Fitting a nanobody to the strands and helix of HypA

The surface this nanobody covered on HypA, a hydrogenase maturation factor from the Terrabacteria group, spanned several beta strands, one side of a helix and a tryptophan at the end of the chain. Every structure and outcome here was predicted, and none came from a binding measurement.

The target sequence, possibly one domain of the protein: MHEMALVRSIMEVVIEEAEAAGAAEVTAVHLEVGEGRDIVIDLFESLFQFLARGSVAENARVVISAVPYRVRCNRCGEEFHLDFKDRLSQTCLGCGADRDYTLISGNELCINKIEAIPRTW

The starting nanobody: QVQLQESGGGLVQPGGSLRLSCAASGFTVRDATMSWVRQAPGEGREWVSTIRPLGDKTYYADSVEGRFTIARDNVKNTLYLLMDSLKSDDTAVYYCARVVYSRYGPDTIYWGQGTQVTVSS

Modelled complex:
């Protein structure tokens, strides 16, 4: 359900930027999606193409790079992957500090790039 | 950084064949939309062919359809243009190209240096 709203907002940006750039067709959209977004990414491409019907982006492939949820311990500086869905495992692997960390990555939701066929070469 | 380098051009008689290559670095050809574009002396650039990542679908300009084949080798990260039944009208510099729209700015068209194809009559 929230995937539809996110996909729609991404689609609207893609179409706006592609049309402003003079694209005849958008062929791929490259996204970074952080694990901390808790999004069902398998549905993104089909939802994108469904919402983009009749536009320059209707046949675009959606290529997603998943970004791991990584943190740095504020106490000892150890960097590690955090399973934010496992509340019992939120202790620093290096020093045992409990939930005292800074996020390095894992909340991304961004368009890296758009591939296209332009009207004029 | 993205780099494209074309090779395989040369002088050929009408009816002859050539295979052009485009070695790519800085990105994966499998996931990219790649195009061949040519420029004859004193003319504008003319789109020749495109291969898409979605379904590996291929497209050709009417002037080359049935004579040219676009292909890629994902292991070698290389794009090809197989040209058969060459005509004097095919004389041009051939470029491989990729069009990427950045979220931060205007379009970026990646071109190689080009390879000269000359069909002598």
């Amino acid at each position: 359900m929230h995937e539809m709203a996110l996909v729609r907002s991404i689609m609207e940006v893609v179409i706006e930027e592609a049309e402003a750039a003079g694209a005849a067709e958008v062929t791929a959209v490259h996204l970074e999606v952080g694990e901390g977004r808790d999004i069902v990414i398998d549905l993104f491409e089909s939802l994108f193409q469904f919402l983009a019907r009749g536009s320059v982006a209707e046949n675009a492939r959606v290529v997603i790079s998943a970004v791991p949820y990584r943190v740095r311990c504020n106490r000892c500086g150890e960097e590690f992957h955090l399973d934010f869905k496992d509340r019992l495992s939120q202790t620093c692997l290096g020093c045992g500090a409990d939930r005292d960390y800074t996020l390095i990555s894992g909340n991304e939701l961004c368009i890296n790039k758009i591939e296209a066929i332009p009207r004029t070469w | 950084q993205v780099q494209l380098q074309e090779s395989g051009g040369g002088l050929v008689q009408p009816g002859g064949s050539l295979r052009l290559s485009c070695a790519a670095s800085g990105f994966t050809v499998r996931d990219a939309t790649m195009s061949w574009v040519r420029q004859a002396p004193g003319e504008g650039r003319e789109w020749v062919s495109t291969i898409r990542p979605l379904g590996d679908k291929t497209y050709y300009a009417d002037s080359v359809e049935g004579r040219f084949t676009i292909a890629r080798d994902n292991v070698k990260n290389t794009l090809y243009l197989l040209m058969d039944s060459l005509k004097s009208d095919d004389t041009a510099v051939y470029y491989c190209a990729r069009v990427v729209y950045s979220r931060y700015g205007p379009d970026t068209i990646y071109w190689g240096q080009g390879t000269q194809v000359t069909v002598s009559s």

Numbering runs sequentially along each chain, without an antibody scheme. At the outset, the binder's CDR3 loop formed backbone hydrogen bonds with target Ile114 and Ala116, CDR1 and CDR2 met target Thr27, and framework residues helped surround target Trp121. A script chose the replacements and applied them to the template, meaning the best design so far.

The mutant p.Tyr101Trp came out behind in the prediction. In CDR3, Tyr101 had rested against target Ala21, Ala23, Ile114 and Ala116. With tryptophan, the nanobody could not be placed reliably, perhaps because the double ring was too large for the space between helix and strand.

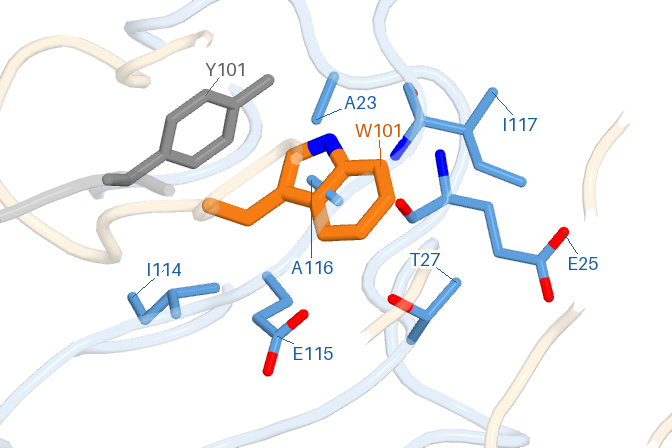
The p.Tyr101Trp mutant laid onto the template's pose, with the old side chain gray, the new one orange and target residues, including Ala23, Ile114 and Ala116, blue. Here and below, any dashes link polar atoms that lie close in one sampled model; some don't hold up in repeat predictions, and the text doesn't count them.

With p.Val99Ala, the nanobody was expected to be a stronger binder, and it became the template. This CDR3 position kept its backbone hydrogen bond to target Ala116 and its contact with Pro118. It stopped touching target Trp121, which binder Ile109 now reached, so trimming the branched side chain may have let its neighbors settle more comfortably.

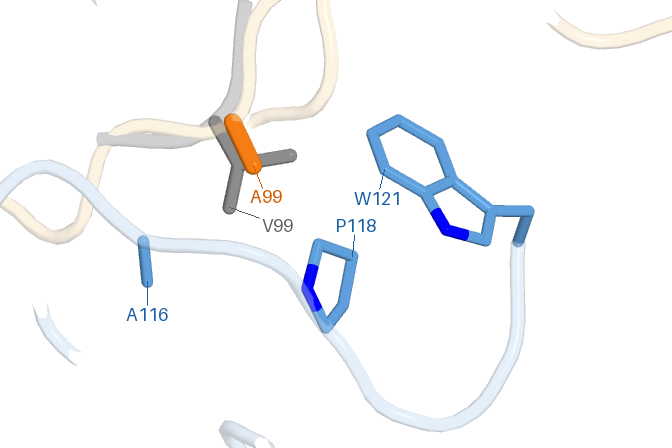
The p.Val99Ala replacement beside target Ala116, Pro118 and Trp121.

The combination p.Arg52Leu/p.Leu54Tyr/p.Tyr101Leu came out far ahead in the prediction and was carried forward. In CDR2, Leu52 gave up arginine's salt bridge to target Glu25 and hydrogen bond to the Asn59 backbone, lying against Thr27 and Arg61. Binder Lys57 took over the bond to that backbone. Tyr54 extended its position's reach from target Arg61 to Val63, while in CDR3, Leu101 traded target Ala23 for Ala18 and kept the backbone bond to Ile114. Leucine may suit this aliphatic patch, and removing a positive charge near target Arg61 may also have helped, but no one replacement could be credited.

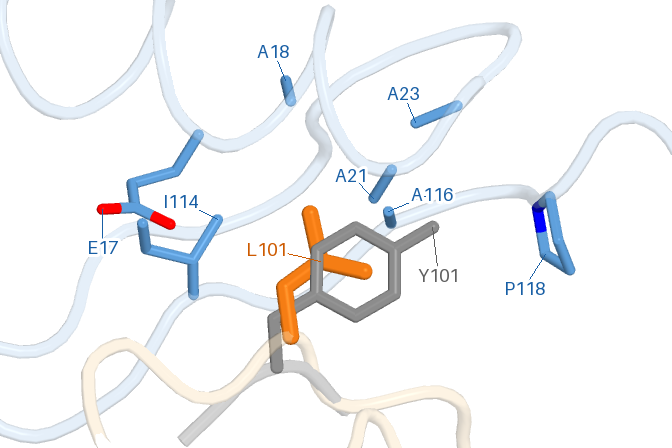
The p.Tyr101Leu replacement among target Ala18, Ala21, Ile114 and Ala116.

For p.Asp56Gln/p.Arg98His/p.Asp107Trp, the prediction was about level, and the template stayed. Two salt bridges disappeared, from CDR2 Asp56 to target Arg61 and from CDR3 Arg98 to target Glu115, although His98 still touched the glutamate. Binder Ala99 also lost its backbone bond. Where Asp107 had only grazed target Ala21, tryptophan covered Ala21, Ala23, Ala116 and Pro118, so added nonpolar contact possibly offset the polar losses.

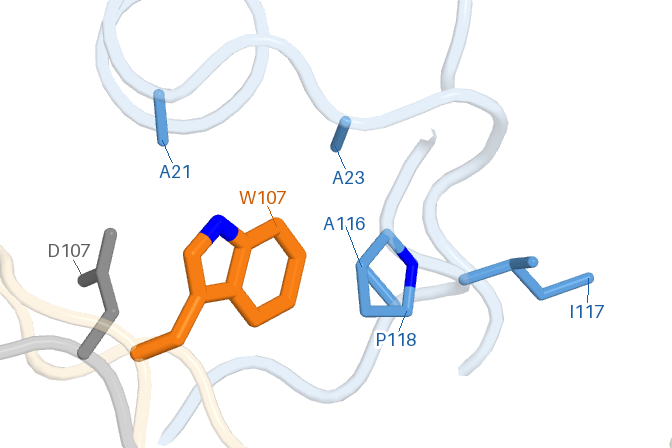
The p.Asp107Trp replacement with target Ala21, Ala23, Ala116 and Pro118.

A much weaker binder was expected from p.Thr33Val. In CDR1, Thr33 had hydrogen-bonded to target Thr27 and, through its backbone, to Glu115. The mutant had no dependable binding arrangement. Valine has nearly the shape of threonine but carries a methyl in place of the hydroxyl, which suggests that the hydroxyl was what mattered.

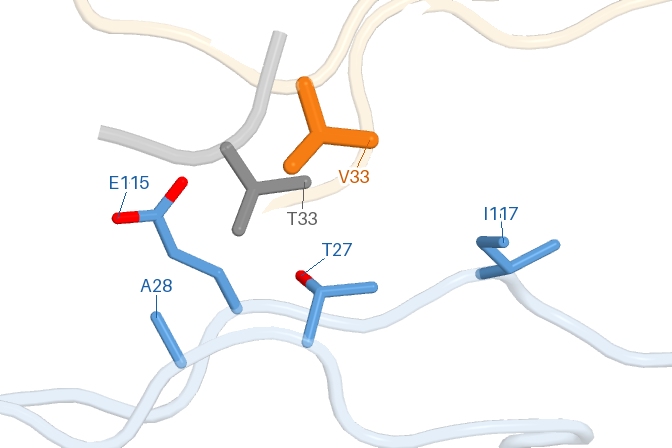
The p.Thr33Val replacement near target Thr27, Ala28 and Glu115.

The mutant p.Leu52Lys fell far behind in the prediction. Lysine kept leucine's contacts with target Thr27 and Arg61, adding a salt bridge to Glu25 and a hydrogen bond to the Asn59 backbone. Elsewhere, binder Lys57 lost its bond to that backbone, Tyr59 its bond to target Glu25, and Arg103 its contact with target Ile111. The lysine may have merely displaced its neighbors from their partners while bringing positive charge close to target Arg61.

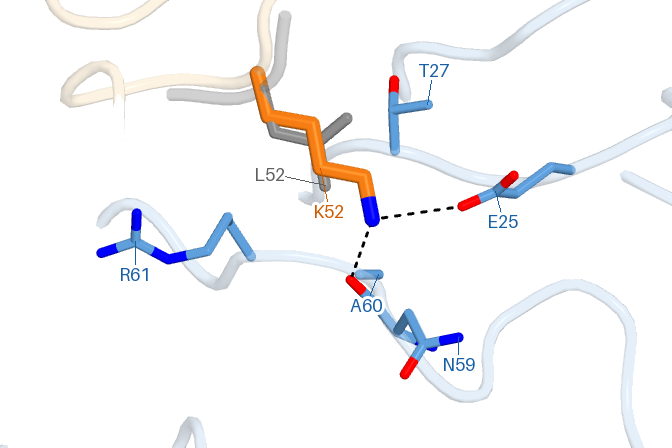
The p.Leu52Lys replacement with target Glu25, Thr27, Asn59 and Arg61.

The pair p.Pro53Val/p.Arg103Gly was expected to give a weaker binder. In CDR2, Val53 still touched target Ala28 and Arg61 but lacked proline's contact with Val63 and its backbone hydrogen bond to Arg61. In CDR3, Gly103 let go of target Ile111 and only brushed Glu17. Both replacements allow more backbone freedom, so looser loops may have added to the cost of the missing contacts.

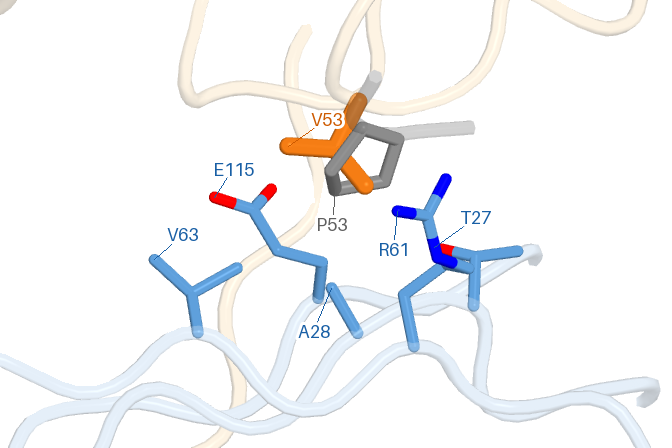
The p.Pro53Val replacement beside target Ala28, Arg61 and Val63.

The prediction put p.Thr50Met behind the template. The longer CDR2 side chain kept threonine's contact with target Ile117 and also reached Thr27, but binder Lys57 and Tyr59 lost their hydrogen bonds to the target. Methionine may have nudged the loop out of position, outweighing the extra surface it covered.

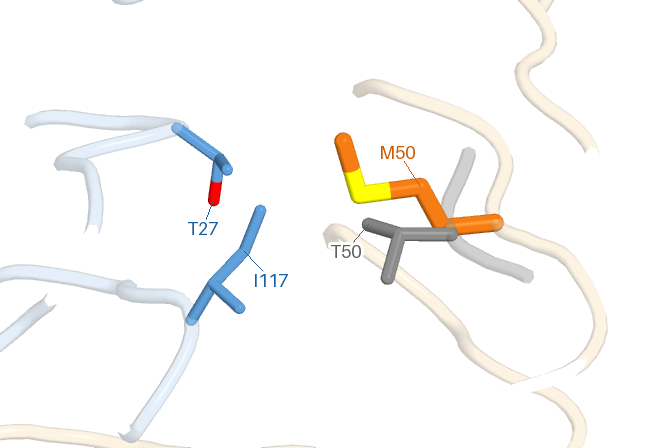
The p.Thr50Met replacement next to target Thr27 and Ile117.

With p.Thr33Asn/p.Ser35Ile/p.Asp107Val, a much weaker binder was expected. In the template, Thr33 had bonded to target Thr27, Ser35 had sat against target Trp121, and Asp107 had hardly met the target. No trustworthy pose emerged to show what replaced these contacts. Losing Thr33 was a plausible cause, given the valine result, though crowding by Ile35 could also have contributed.

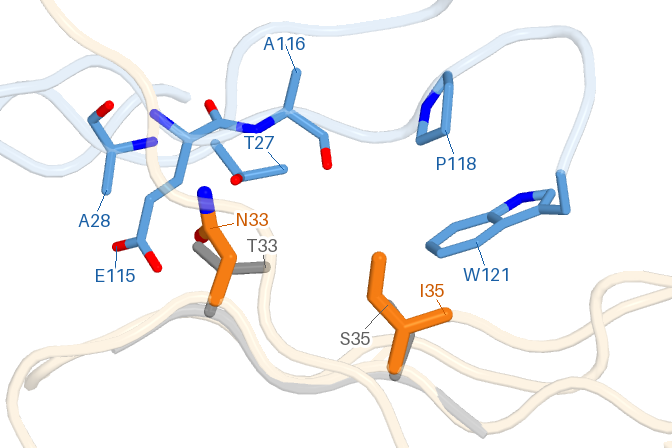
The p.Thr33Asn and p.Ser35Ile replacements overlaid on the template's pose, with target Thr27, Glu115 and Trp121.

The mutant p.Thr33Arg/p.Arg98Glu came out far behind in the prediction, and its placement was uncertain. It removed the hydroxyl facing target Thr27 and reversed the charge that had paired with target Glu115. Glutamate might have eased the repulsion between binder Arg98 and target Lys113, but any such benefit failed to rescue the combination.

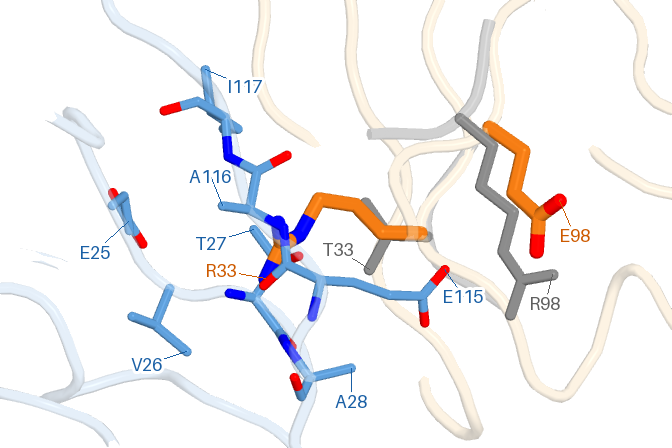
The p.Thr33Arg/p.Arg98Glu mutant superimposed on the template's pose, near target Glu25, Thr27 and Glu115.

The prediction for p.Asp56Tyr/p.Tyr59Ile/p.Ala99Phe was roughly unchanged, so the template was retained. CDR2 lost the salt bridge from Asp56 to target Arg61 and the hydrogen bond from Tyr59 to target Glu25. In CDR3, Phe99 kept the backbone bond and, leaving target Trp121, spread across Ala21, Ala23, Ala116, Ile117 and Pro118. Binder Arg103 also gained a salt bridge to target Glu32. Gains in one loop may have balanced losses in the other, so position 99 did not seem to demand a small residue.

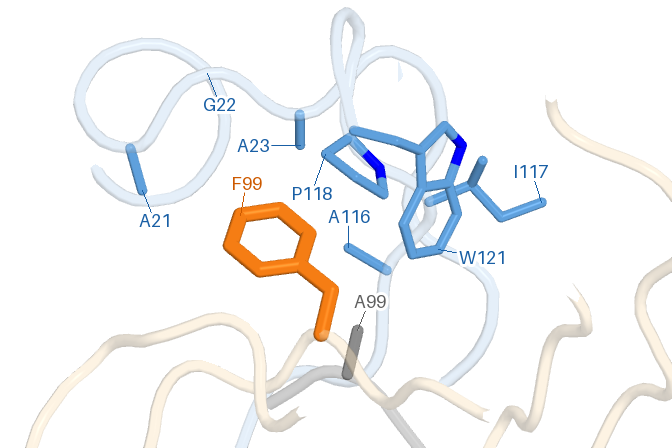
The p.Ala99Phe replacement among target Ala21, Ala23, Ala116 and Pro118.

The replacement p.Val100Asp was expected to make a much weaker binder. Val100 had leaned on target Lys113, and although aspartate might seem a natural partner for lysine, no convincing complex resulted. This position lies between the two CDR3 residues that bonded to the target's backbone. Valine favors an extended strand and aspartate is costly to strip of water, so either property could explain the loss.

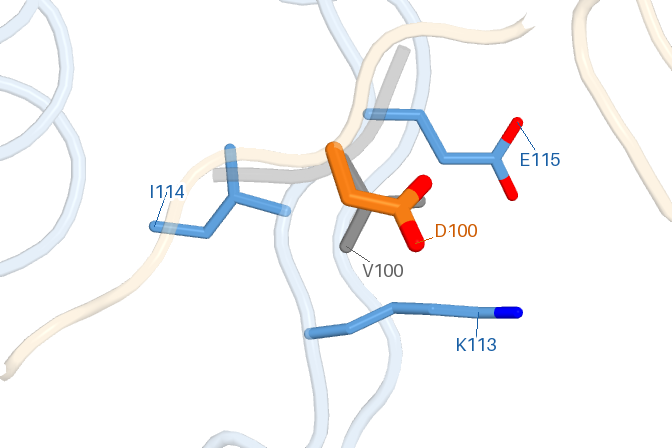
The p.Val100Asp replacement alongside target Lys113, Ile114 and Glu115.

The mutant p.Pro53His/p.Arg103Tyr/p.Ile109Phe landed far behind in the prediction. His53 retained only a glancing touch on target Val63, where proline had also engaged Ala28 and Arg61. In CDR3, Tyr103 moved from target Ile111 to Val13 and Glu17, and Phe109 from target Trp121 to Pro118. Binder Asp31, Lys57 and Tyr59 all lost hydrogen bonds, suggesting a poorer seat for CDR1 and CDR2.

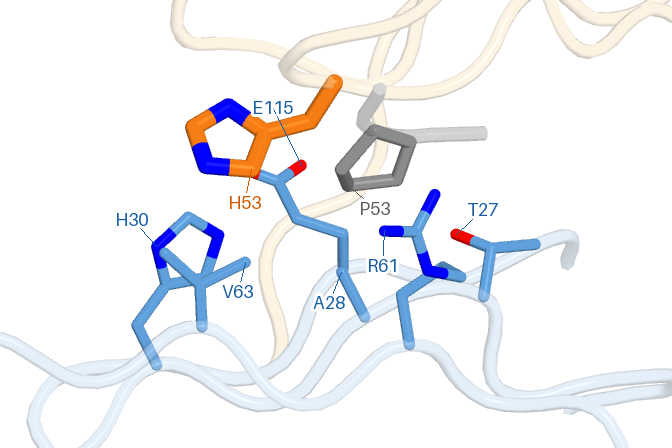
The p.Pro53His replacement near target Ala28, His30, Arg61 and Val63.

A weaker binder was predicted for p.Ser35Gly/p.Leu52Tyr/p.Tyr59Asp. Gly35 kept little of serine's contact with target Trp121. Asp59 had no lasting partner, whereas Tyr59 had engaged target Glu25 and Ile117. Tyr52 picked up both of these, including a hydrogen bond to the glutamate, but left target Arg61. Relocating the tyrosine apparently did not cover the combined losses.

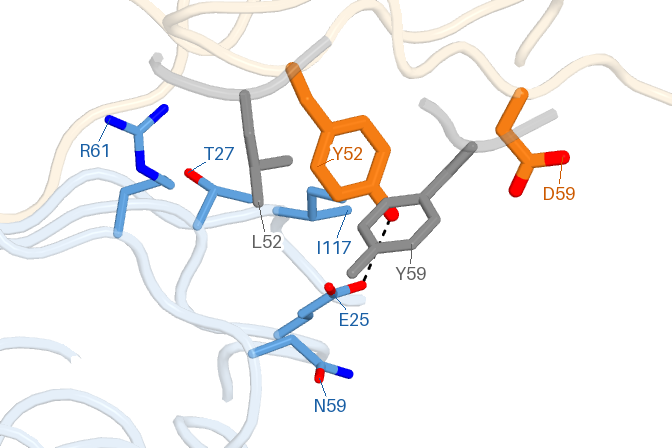
The p.Leu52Tyr and p.Tyr59Asp replacements with target Glu25, Thr27, Arg61 and Ile117.

The pair p.Ser102Arg/p.Arg103Pro came out ahead in the prediction and became the template. In CDR3, Arg102 only skimmed the target, much as serine had. Pro103 kept arginine's contact with target Ile111 and added Val13 and Ile114, while binder Leu101 reached target Glu17. Proline may have filled a nonpolar patch and stiffened the loop, though it was never tested alone. The gain came despite a few lost contacts and binder Asp107 approaching the like charge of target Glu17.

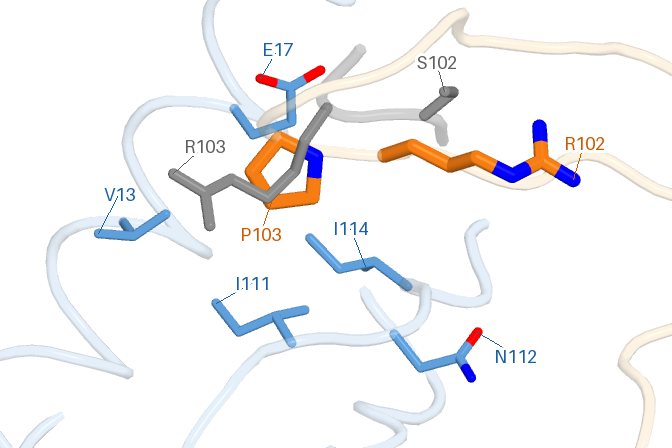
The p.Ser102Arg/p.Arg103Pro replacements beside target Val13, Glu17, Ile111 and Ile114.

The best design overall was therefore p.Arg52Leu/p.Leu54Tyr/p.Val99Ala/p.Tyr101Leu/p.Ser102Arg/p.Arg103Pro. It was expected to be a much stronger binder than the starting nanobody, with moderate confidence in its modelled interface.

Its sequence: QVQLQESGGGLVQPGGSLRLSCAASGFTVRDATMSWVRQAPGEGREWVSTILPYGDKTYYADSVEGRFTIARDNVKNTLYLLMDSLKSDDTAVYYCARAVLRPYGPDTIYWGQGTQVTVSS

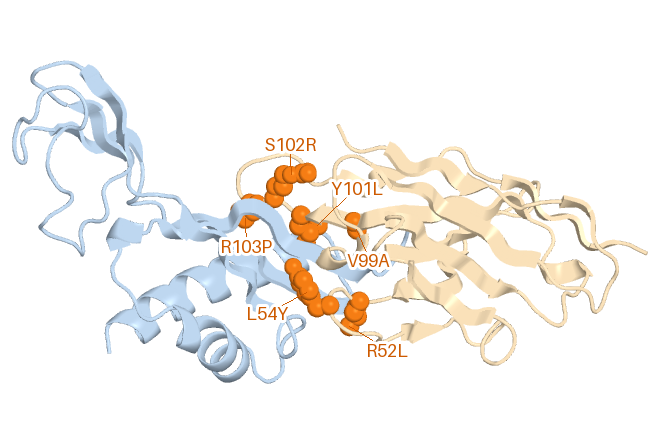
The whole final complex, with HypA pale blue, the nanobody pale orange and side chains that differ from the start as orange spheres.

Against this target, the predictions favored a CDR3 whose backbone paired with target Ala116 and Ile114 through binder positions 99 and 101. Its preferred side chains were nonpolar and modest in size: alanine over valine at 99, valine at 100 and, as parts of combined replacements, leucine at 101 and proline at 103 between helix and strand. Binder Arg98 supplied a salt bridge to target Glu115, while binder Ser35, Val37, Trp47, Ala97, Ile109 and Trp111 enclosed target Trp121.

In the binder's other loops, the predictions favored Thr33 with its hydroxyl facing target Thr27, threonine at 50, leucine at 52, proline at 53 and tyrosine at 54 over target Arg61 and Val63, though the last two were judged only in combinations. They argued against replacing Thr33 and against methionine at 50, lysine at 52, aspartate at 100 or tryptophan at 101. A new salt bridge or extra contact was no guarantee of a better prediction when neighboring residues lost their own partners.